User: Which surface does this antibody Fv cover on its target, a bacterial retroviral aspartyl protease?

Target: MGTFHVKFTIRNPANPERSLHLEGLVDSGAHFTQVPMTLLEQIGLIPFGTRRVQYADGTVISKPVASAEIQIGDEVTPTVILCGGPSDLILLGAFTLEGLNLGVDPVRKTLVPLIAPQA

Starting design: VH: QVQLVQSGGGVVQPRRSLRLSCAASGFTFSDNIMHWVRQAPGKGLEWVAVILRSGGNAYYADSVKGRFTVSRDNSKNTLYLQMNSLRAEDTSVYYCARVEPLPTDNGDSTYALATWGQGTLVTVSS VL: QPVLTQPPSASGSPGQRVTISCSGSSSSFGIPSVNWYQQLPGTAPKLLIYSDNKRPSGVPDRFSGSKSGTSASLAISGLQSEDEAVYYCAALDQSRAGVPVFGGGTKLTVL

Modelled complex:
């Protein structure tokens, strides 16, 4: 199983003092970072649109999205966040990890510096 | 047919209160993010407040924070703006507006204020 | 002070093409798209263009929009007397938690 939890900080870009320290699940199926809307509202984030996403069972749904800043260690990136329902998991998505220059070591279940292959 | 019908405006003295109403029809009101936008006479549009779906949180422009409260009654399909401690600079036409997801590429959407009420004039005058 | 800057006025003759500009910072034009609103005298604003260049149903194709970097443009071809209005650009400002922000408006006069 290639899933594990990672601690991260999510910030409102308009007011960096509005932030949360969260723990997100890293798995191979999550492209977007997802955070329950109730948590995003605590730091004043407002959705600006929707994205259609497909789950492993083939279900397609539209989810609201907001813009936030994510930090892990010394790395910081702006990223799009799927606004989850109250029972949705906190997911740390591949698009966000790539923006942080981080990859996944599925054997050690940890994040590692991103090493780009050279042709 | 989609409509937003506004009421509750008028002339009021400074430091008094007024409540605006915005009655919705022709769509599922509880599914929508709603905004208030105002326009001072001869001036441009200024965002005032937003309320999220289903009694969600509300956010305000700095110029009105602590004085204005947006609320909704989803059972009556009605949006409200409670305006307290009114000042002369609050004199404006107040619009309610409905956020609609409008299609972009690949089934994604962007939010836009696509349906507007007719506007309600509030005049704050000694 | 507005994050989006528009010229206060523009003019053109019937049948001509007019372009209205809108300039902003990268934070104003980041992830959210630019929208355009038309406000005829004494009426509520009407959404004219969304997502930089898309028209809602019922908006004639002589209205078009574009965006490049932090600059956006509304073009009106085949100008008609009923196009006399104030035109607003708008965007979601990421530095203000994604709330809508409006340009100052451009009053278009048809000569």
């Amino acid at each position: 199983m290639g899933t594990f939890h990672v601690k991260f900080t999510i910030r409102n870009p308009a007011n960096p003092e509005r932030s949360l320290h969260l723990e997100g699940l890293v798995d191979s199926g999550a492209h977007f970072t997802q955070v329950p809307m109730t948590l995003l509202e605590q730091i004043g984030l407002i959705p600006f649109g929707t994205r259609r996403v497909q789950y492993a069972d083939g279900t397609v749904i539209s989810k609201p999205v907001a813009s936030a800043e994510i930090q892990i260690g010394d790395e910081v990136t702006p990223t799009v966040i799927l606004c989850g329902g109250p029972s949705d998991l906190i997911l740390l998505g591949a698009f966000t990890l790539e923006g942080l220059n981080l990859g996944v070591d599925p054997v050690r279940k940890t994040l590692v510096p991103l090493i780009a292959p050279q042709a | 047919q989609v409509q937003l019908v506004q009421s509750g405006g008028g002339v009021v003295q400074p430091r008094r209160s007024l409540r605006l109403s915005c009655a919705a029809s022709g769509f599922t009101f509880s599914d929508n993010i709603m905004h208030w936008v105002r326009q001072a006479p001869g001036k441009g549009l200024e965002w005032v407040a937003v309320i999220l779906r289903s009694g969600g949180n509300a956010y305000y422009a700095d110029s009105v924070k602590g004085r204005f409260t947006v609320s909704r009654d989803n059972s009556k399909n009605t949006l409200y703006l409670q305006m307290n401690s009114l000042r002369a600079e609050d004199t404006s036409v107040y619009y309610c507006a409905r956020v609609e997801p409008l299609p972009t590429d690949n089934g994604d959407s962007t939010y836009a204020l696509a349906t507007w009420g007719q506007g309600t004039l509030v005049t704050v005058s000694s | 002070q507005p994050v989006l800057t528009q010229p206060p006025s523009a003019s053109g003759s019937p049948g001509q093409r007019v372009t209205i500009s809108c300039s902003g910072s990268s934070s104003s034009f980041g992830i959210p798209s630019v929208n355009w609103y038309q406000q005829l005298p004494g009426t509520a604003p009407k959404l004219l263009i969304y997502s930089d260049n898309k028209r809602p149903s019922g908006v004639p194709d002589r209205f078009s929009g574009s965006k490049s970097g932090t600059s956006a443009s509304l073009a009106i071809s085949g100008l008609q007397s009923e196009d006399e209005a104030v035109y607003y650009c708008a965007a979601l400002d990421q530095s203000r938690a994604g709330v809508p922000v409006f340009g100052g408006g451009t009053k278009l006069t048809v000569l």

Expert: It covers a helix carrying Glu41, the following loop, and the strand from Phe48 to Arg52. Target residues have no prefix, while H: and L: mark the binder's heavy and light chains, each numbered sequentially. All structures and shifts in binding here come from computation, not measurement. Each variant builds on the best design so far, the template.

User: What does H:p.Tyr111Ile do?

Expert: H:Tyr111 in CDR-H3 lies along Pro47 through Thr50, with a backbone hydrogen bond to Phe48. The variant ranks far worse. No reliable binding arrangement emerges, but a branched aliphatic group plausibly cannot replace the ring's broad face.

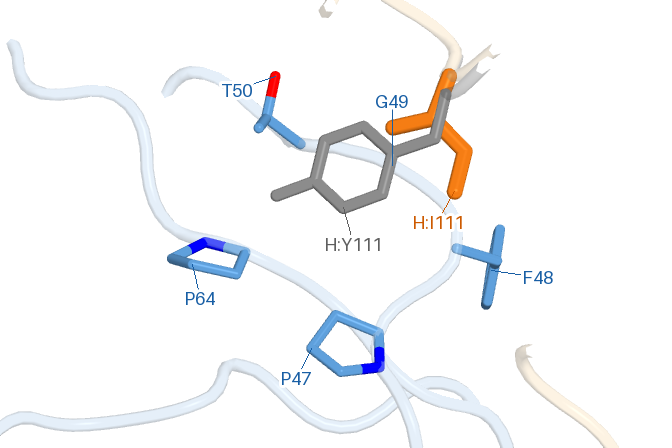
H:p.Tyr111Ile overlaid on the template's pose near Pro47 through Thr50, with the old side chain gray, the new orange and the target blue. Throughout, dashed lines are the polar contacts of just the one model drawn; the text counts only contacts that most of the models share.

User: And H:p.Asp108Arg?

Expert: H:Asp108, also in CDR-H3, rests against Arg51 and hydrogen-bonds to Arg52's backbone. Predicted binding is sharply reduced. The binder's placement becomes uncertain, perhaps because a positive charge now faces two arginines.

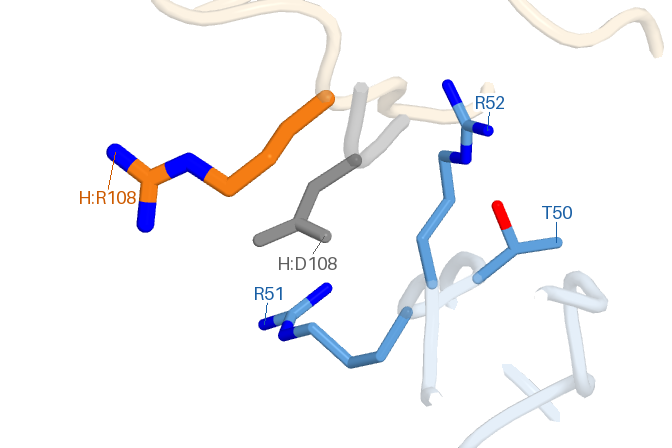
H:p.Asp108Arg overlaid on the template's pose beside Thr50, Arg51 and Arg52.

User: What about L:p.Ile31Leu?

Expert: L:Ile31 in CDR-L1 has no consistent contact with the target. Predicted binding is essentially unchanged, and the template stays. Leucine finds no steady partner either, which probably explains the indifference.

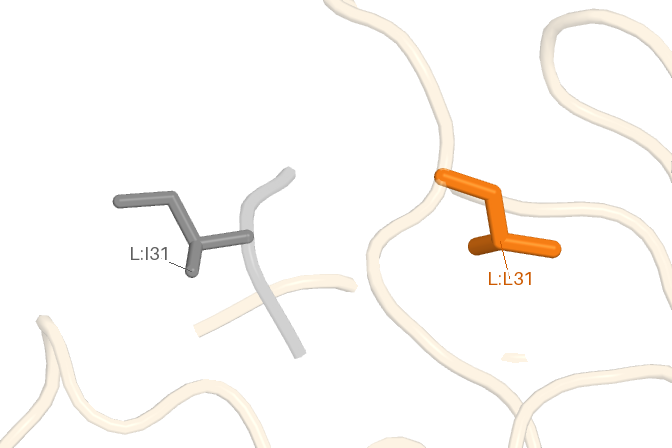
L:p.Ile31Leu, with the old binder overlaid on the new pose and no target residue near enough to draw.

User: How does H:p.Asp108Trp fare?

Expert: This replaces the aspartate touching Arg51 and Arg52, and the variant underperforms in silico. Tryptophan reaches Phe32, Arg51, Val65 and Val80, while H:Asn106 and H:Gly107 gain backbone hydrogen bonds. These additions apparently cannot repay the loss of aspartate's bond and its negative charge beside the arginines.

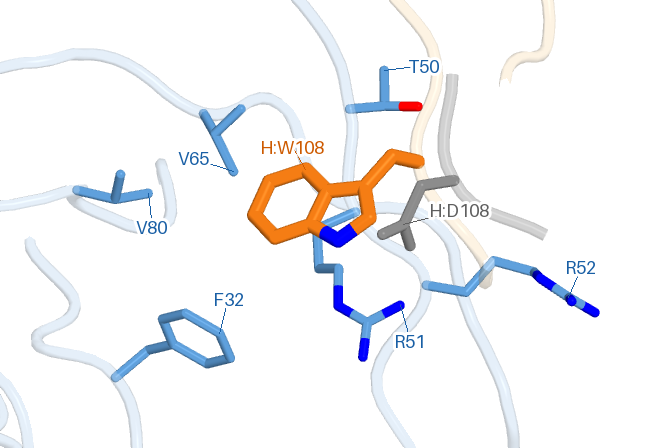
H:p.Asp108Trp among Phe32, Arg51, Arg52, Val65 and Val80.

User: What happens with H:p.Asn57Ser?

Expert: H:Asn57 in CDR-H2 touches Glu41 and hydrogen-bonds to it. The variant ranks better and becomes the template. Serine makes the same contacts, so they do not explain the gain; a smaller side chain may simply fit more easily against the helix.

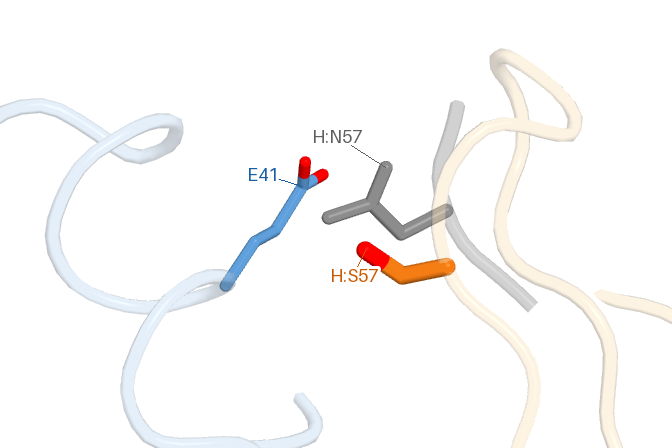
H:p.Asn57Ser beside Glu41.

User: And H:p.Ser109Gly?

Expert: H:Ser109 in CDR-H3 hydrogen-bonds to Thr50 through both backbone and side chain. The change is predicted to diminish binding greatly. Glycine keeps only its backbone bonds, and although H:Ile33 gains contact with Pro47, the bonds from H:Ser57 to Glu41 and H:Asp108 to Arg52 disappear. Removing the hydroxyl and adding flexibility probably loosens the loop.

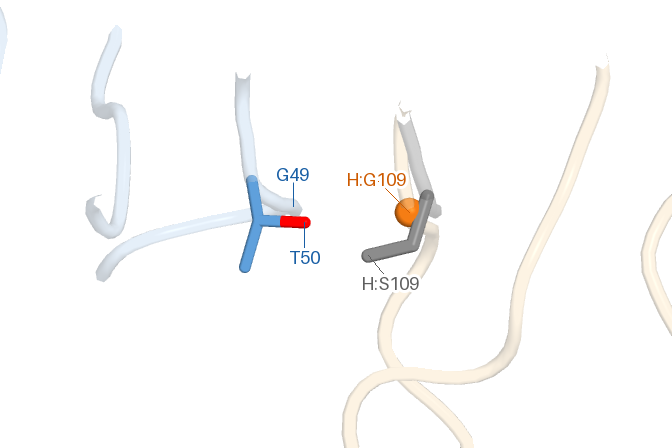
H:p.Ser109Gly next to Gly49 and Thr50.

User: What does H:p.Asn106Thr do?

Expert: In this template, H:Asn106 in CDR-H3 bonds to Arg52 through its own backbone. The variant ranks worse. That bond survives and H:Ile33 gains contact with Pro47, leaving the decline unexplained. Threonine's branching near the backbone may suit the loop's shape less well.

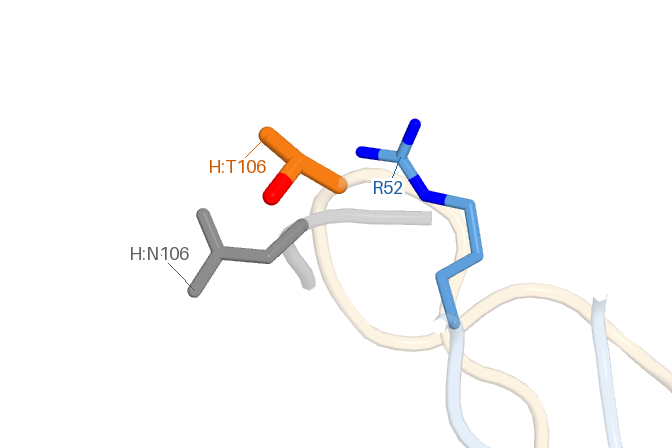
H:p.Asn106Thr beside Arg52.

User: How about L:p.Ala97Gly?

Expert: L:Ala97 in CDR-L3 only grazes Asn12, Ala14, Gly44 and Ile46. The variant ranks about level and is not kept. Glycine still brushes all but Gly44, suggesting that the methyl group contributes little.

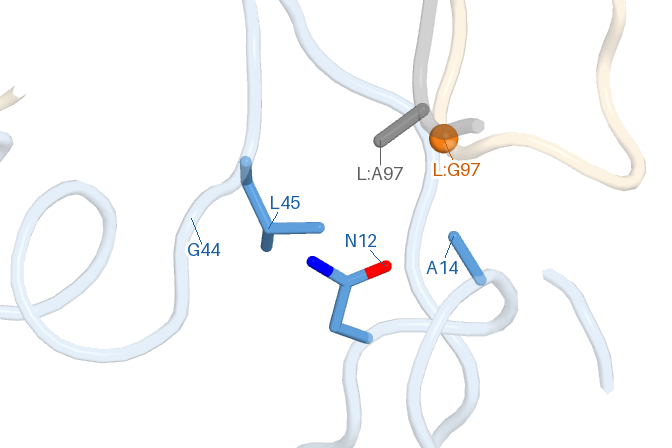
L:p.Ala97Gly near Asn12, Ala14, Gly44 and Leu45.

User: And H:p.Tyr111Trp?

Expert: The tyrosine spans Pro47 through Thr50, and with tryptophan there, predicted binding is greatly reduced. The complex is too uncertain to read contacts from. Aromatic character alone seems insufficient, and the larger ring may not fit.

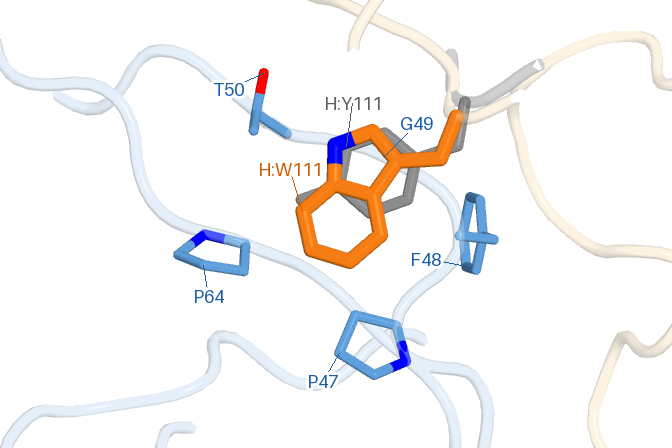
H:p.Tyr111Trp with Pro47 through Thr50 and Pro64.

User: What comes of L:p.Ser95Trp?

Expert: L:Ser95 in CDR-L3 makes glancing contact with Pro13 and Ala14. Predicted binding is about unchanged, so serine stays. Tryptophan leans on Pro13 and adds a backbone hydrogen bond with Ala14, but this patch may be too exposed to reward extra contact.

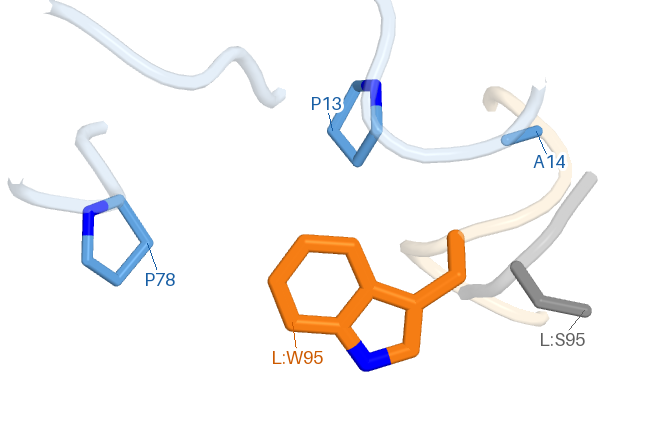
L:p.Ser95Trp near Pro13, Ala14 and Pro78.

User: What about H:p.Tyr111Ser?

Expert: This removes the ring covering Pro47 through Thr50. The variant underperforms heavily in silico, with no dependable placement on the target. Taken with isoleucine and tryptophan, serine suggests that the site favors tyrosine's particular size and flat shape.

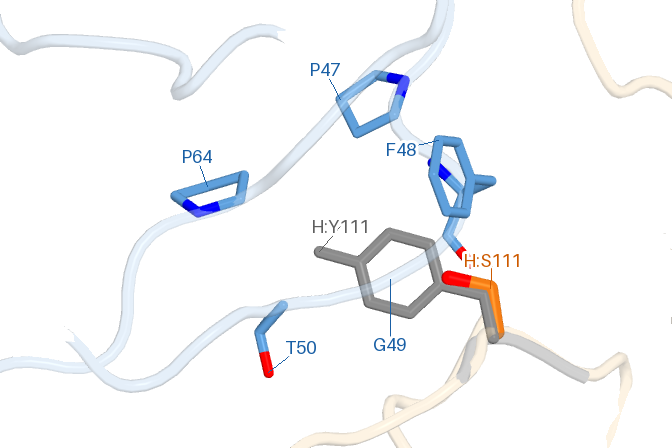
H:p.Tyr111Ser with Pro47 through Thr50 and Pro64.

User: How does H:p.Leu52Phe fare?

Expert: H:Leu52 in CDR-H2 rests on Glu41 alone. The variant outperforms the template in silico and replaces it. Phenylalanine touches Met37, Glu41, Leu45 and Ile46, probably covering this largely hydrophobic patch more fully. Nearby, H:Ile33 meets Pro47, H:Val50 meets Ile46, and H:Tyr59 trades Ile46 for Arg18, while H:Ser57 loses its hydrogen bond to Glu41.

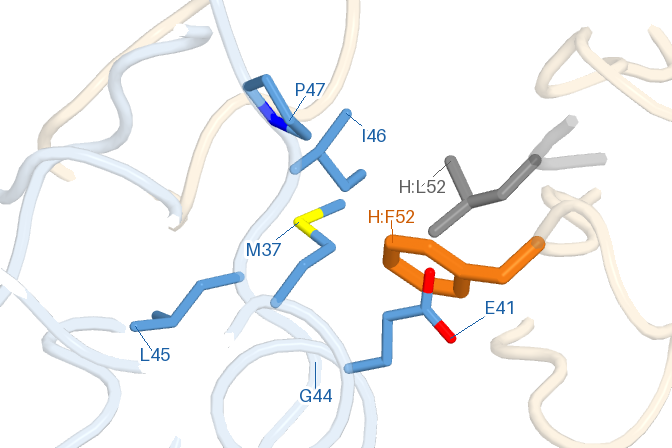
H:p.Leu52Phe among Met37, Glu41, Leu45 and Ile46.

User: And H:p.Asn106Pro?

Expert: The asparagine's contact is still its backbone bond to Arg52. The variant ranks far worse. Proline preserves that bond, but the binder shifts, separating H:Phe52 from Met37 and L:Phe29 from Pro13 and Ser67. Like threonine, proline restricts the backbone, and it may distort the loop enough to disturb distant contacts.

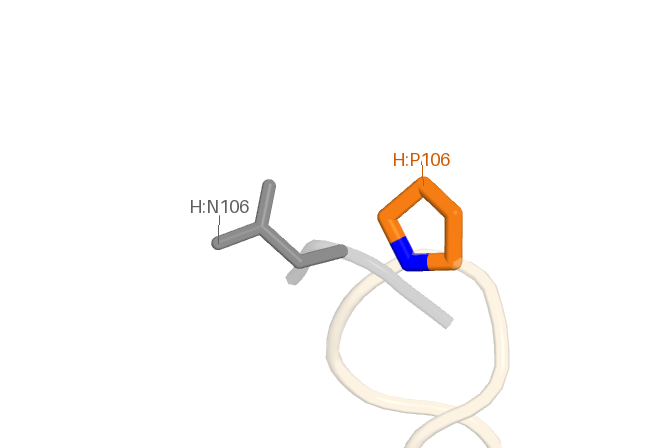
H:p.Asn106Pro, with no target residue near enough to draw.

User: What does L:p.Gln94Phe do?

Expert: L:Gln94 in CDR-L3 sits against Phe48 and Ser67. The change is predicted to diminish binding substantially. Phenylalanine touches the same pair, but L:Phe29 loses Ser67 and Ala68, so the rigid ring may crowd out its neighbor.

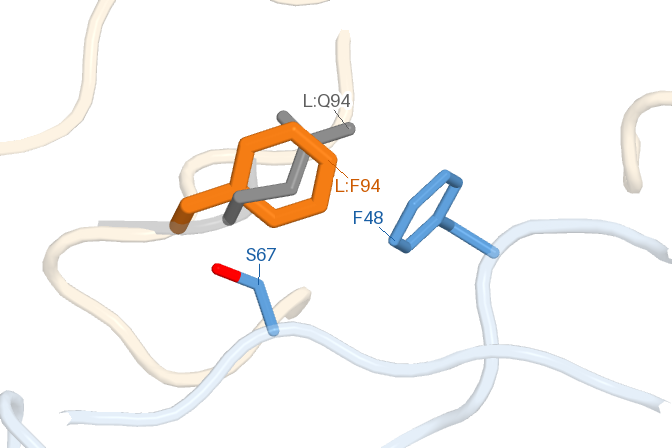
L:p.Gln94Phe beside Phe48 and Ser67.

User: How about H:p.Ser109Gln?

Expert: The serine holds Thr50 through several hydrogen bonds. Predicted binding is roughly unchanged, and the template stays. Glutamine retains the backbone bonds and a side-chain bond while resting against Thr50, and L:Ala97 gains contact with Leu45. Set against glycine, this suggests that having a hydrogen-bonding side chain matters more than its length.

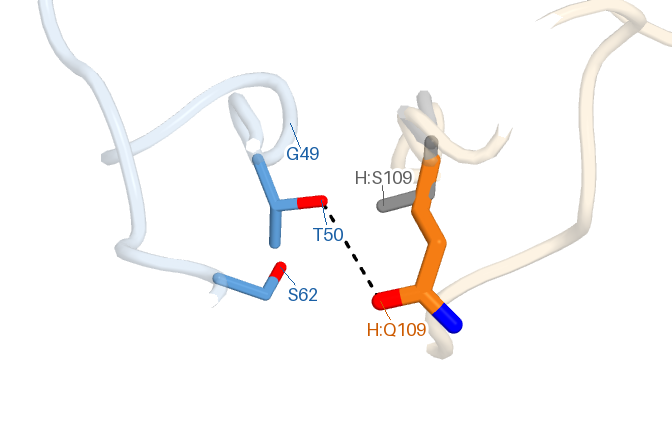
H:p.Ser109Gln near Gly49, Thr50 and Ser62.

User: And H:p.Ser57Tyr?

Expert: H:Ser57 now touches Glu41 without a hydrogen bond. The variant ranks much worse. Tyrosine contacts Glu41 and Gln42, and L:Gln94 gains a bond to Ser67, but H:Phe52 loses Met37 and L:Phe29 loses Ala68. Bulk here may wedge the surfaces apart, consistent with serine outranking asparagine.

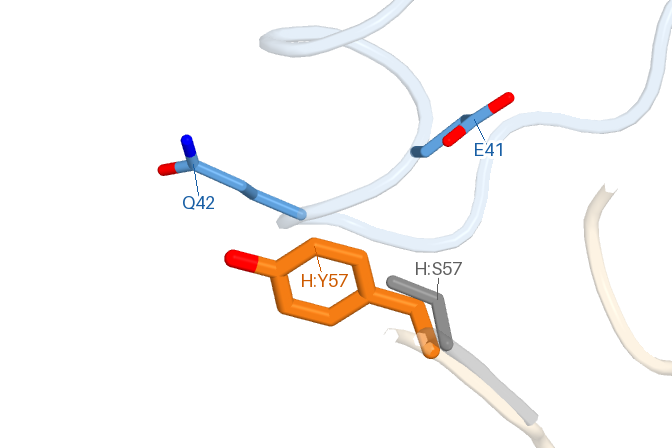
H:p.Ser57Tyr beside Glu41 and Gln42.

User: Which design ranks best overall?

Expert: The one carrying H:p.Asn57Ser and H:p.Leu52Phe. It ranks far better than the start, and its interface is predicted with confidence.

Final design: VH: QVQLVQSGGGVVQPRRSLRLSCAASGFTFSDNIMHWVRQAPGKGLEWVAVIFRSGGSAYYADSVKGRFTVSRDNSKNTLYLQMNSLRAEDTSVYYCARVEPLPTDNGDSTYALATWGQGTLVTVSS VL: QPVLTQPPSASGSPGQRVTISCSGSSSSFGIPSVNWYQQLPGTAPKLLIYSDNKRPSGVPDRFSGSKSGTSASLAISGLQSEDEAVYYCAALDQSRAGVPVFGGGTKLTVL

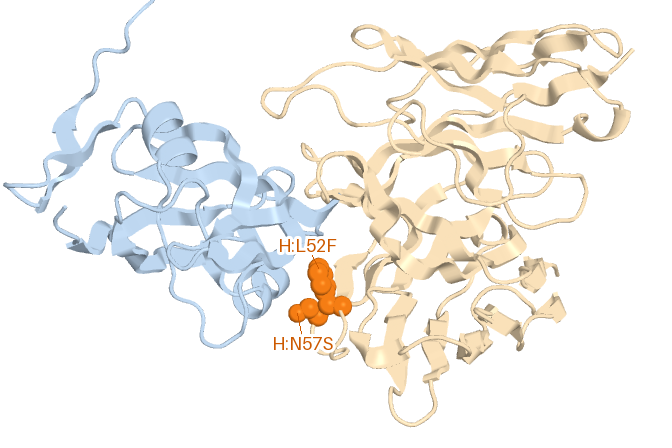
The final complex, with the target pale blue, the binder pale orange, and the side chains from H:p.Asn57Ser and H:p.Leu52Phe as orange spheres.

User: What does this target want from a binder?

Expert: The predictions favor a CDR-H3 that follows the target's strand, with tyrosine at H:111 over Pro47 through Thr50, a hydrogen-bonding serine or glutamine at H:109 facing Thr50, aspartate at H:108 beside Arg51 and Arg52, and asparagine at H:106. In CDR-H2, they favor phenylalanine at H:52 against Met37, Leu45 and Ile46, and a small serine at H:57 beside Glu41. The light chain appears to add support through L:Gln94 and L:Phe29 around Ser67, while the changes tried at L:31, L:95 and L:97 matter little.

They argue against replacing H:Tyr111, and against positive charge or bulk at H:108, glycine at H:109, threonine or proline at H:106, and aromatic rings at H:57 or L:94. Extra contact appears to help only where the side chain suits the local chemistry and leaves room for the rest of the interface.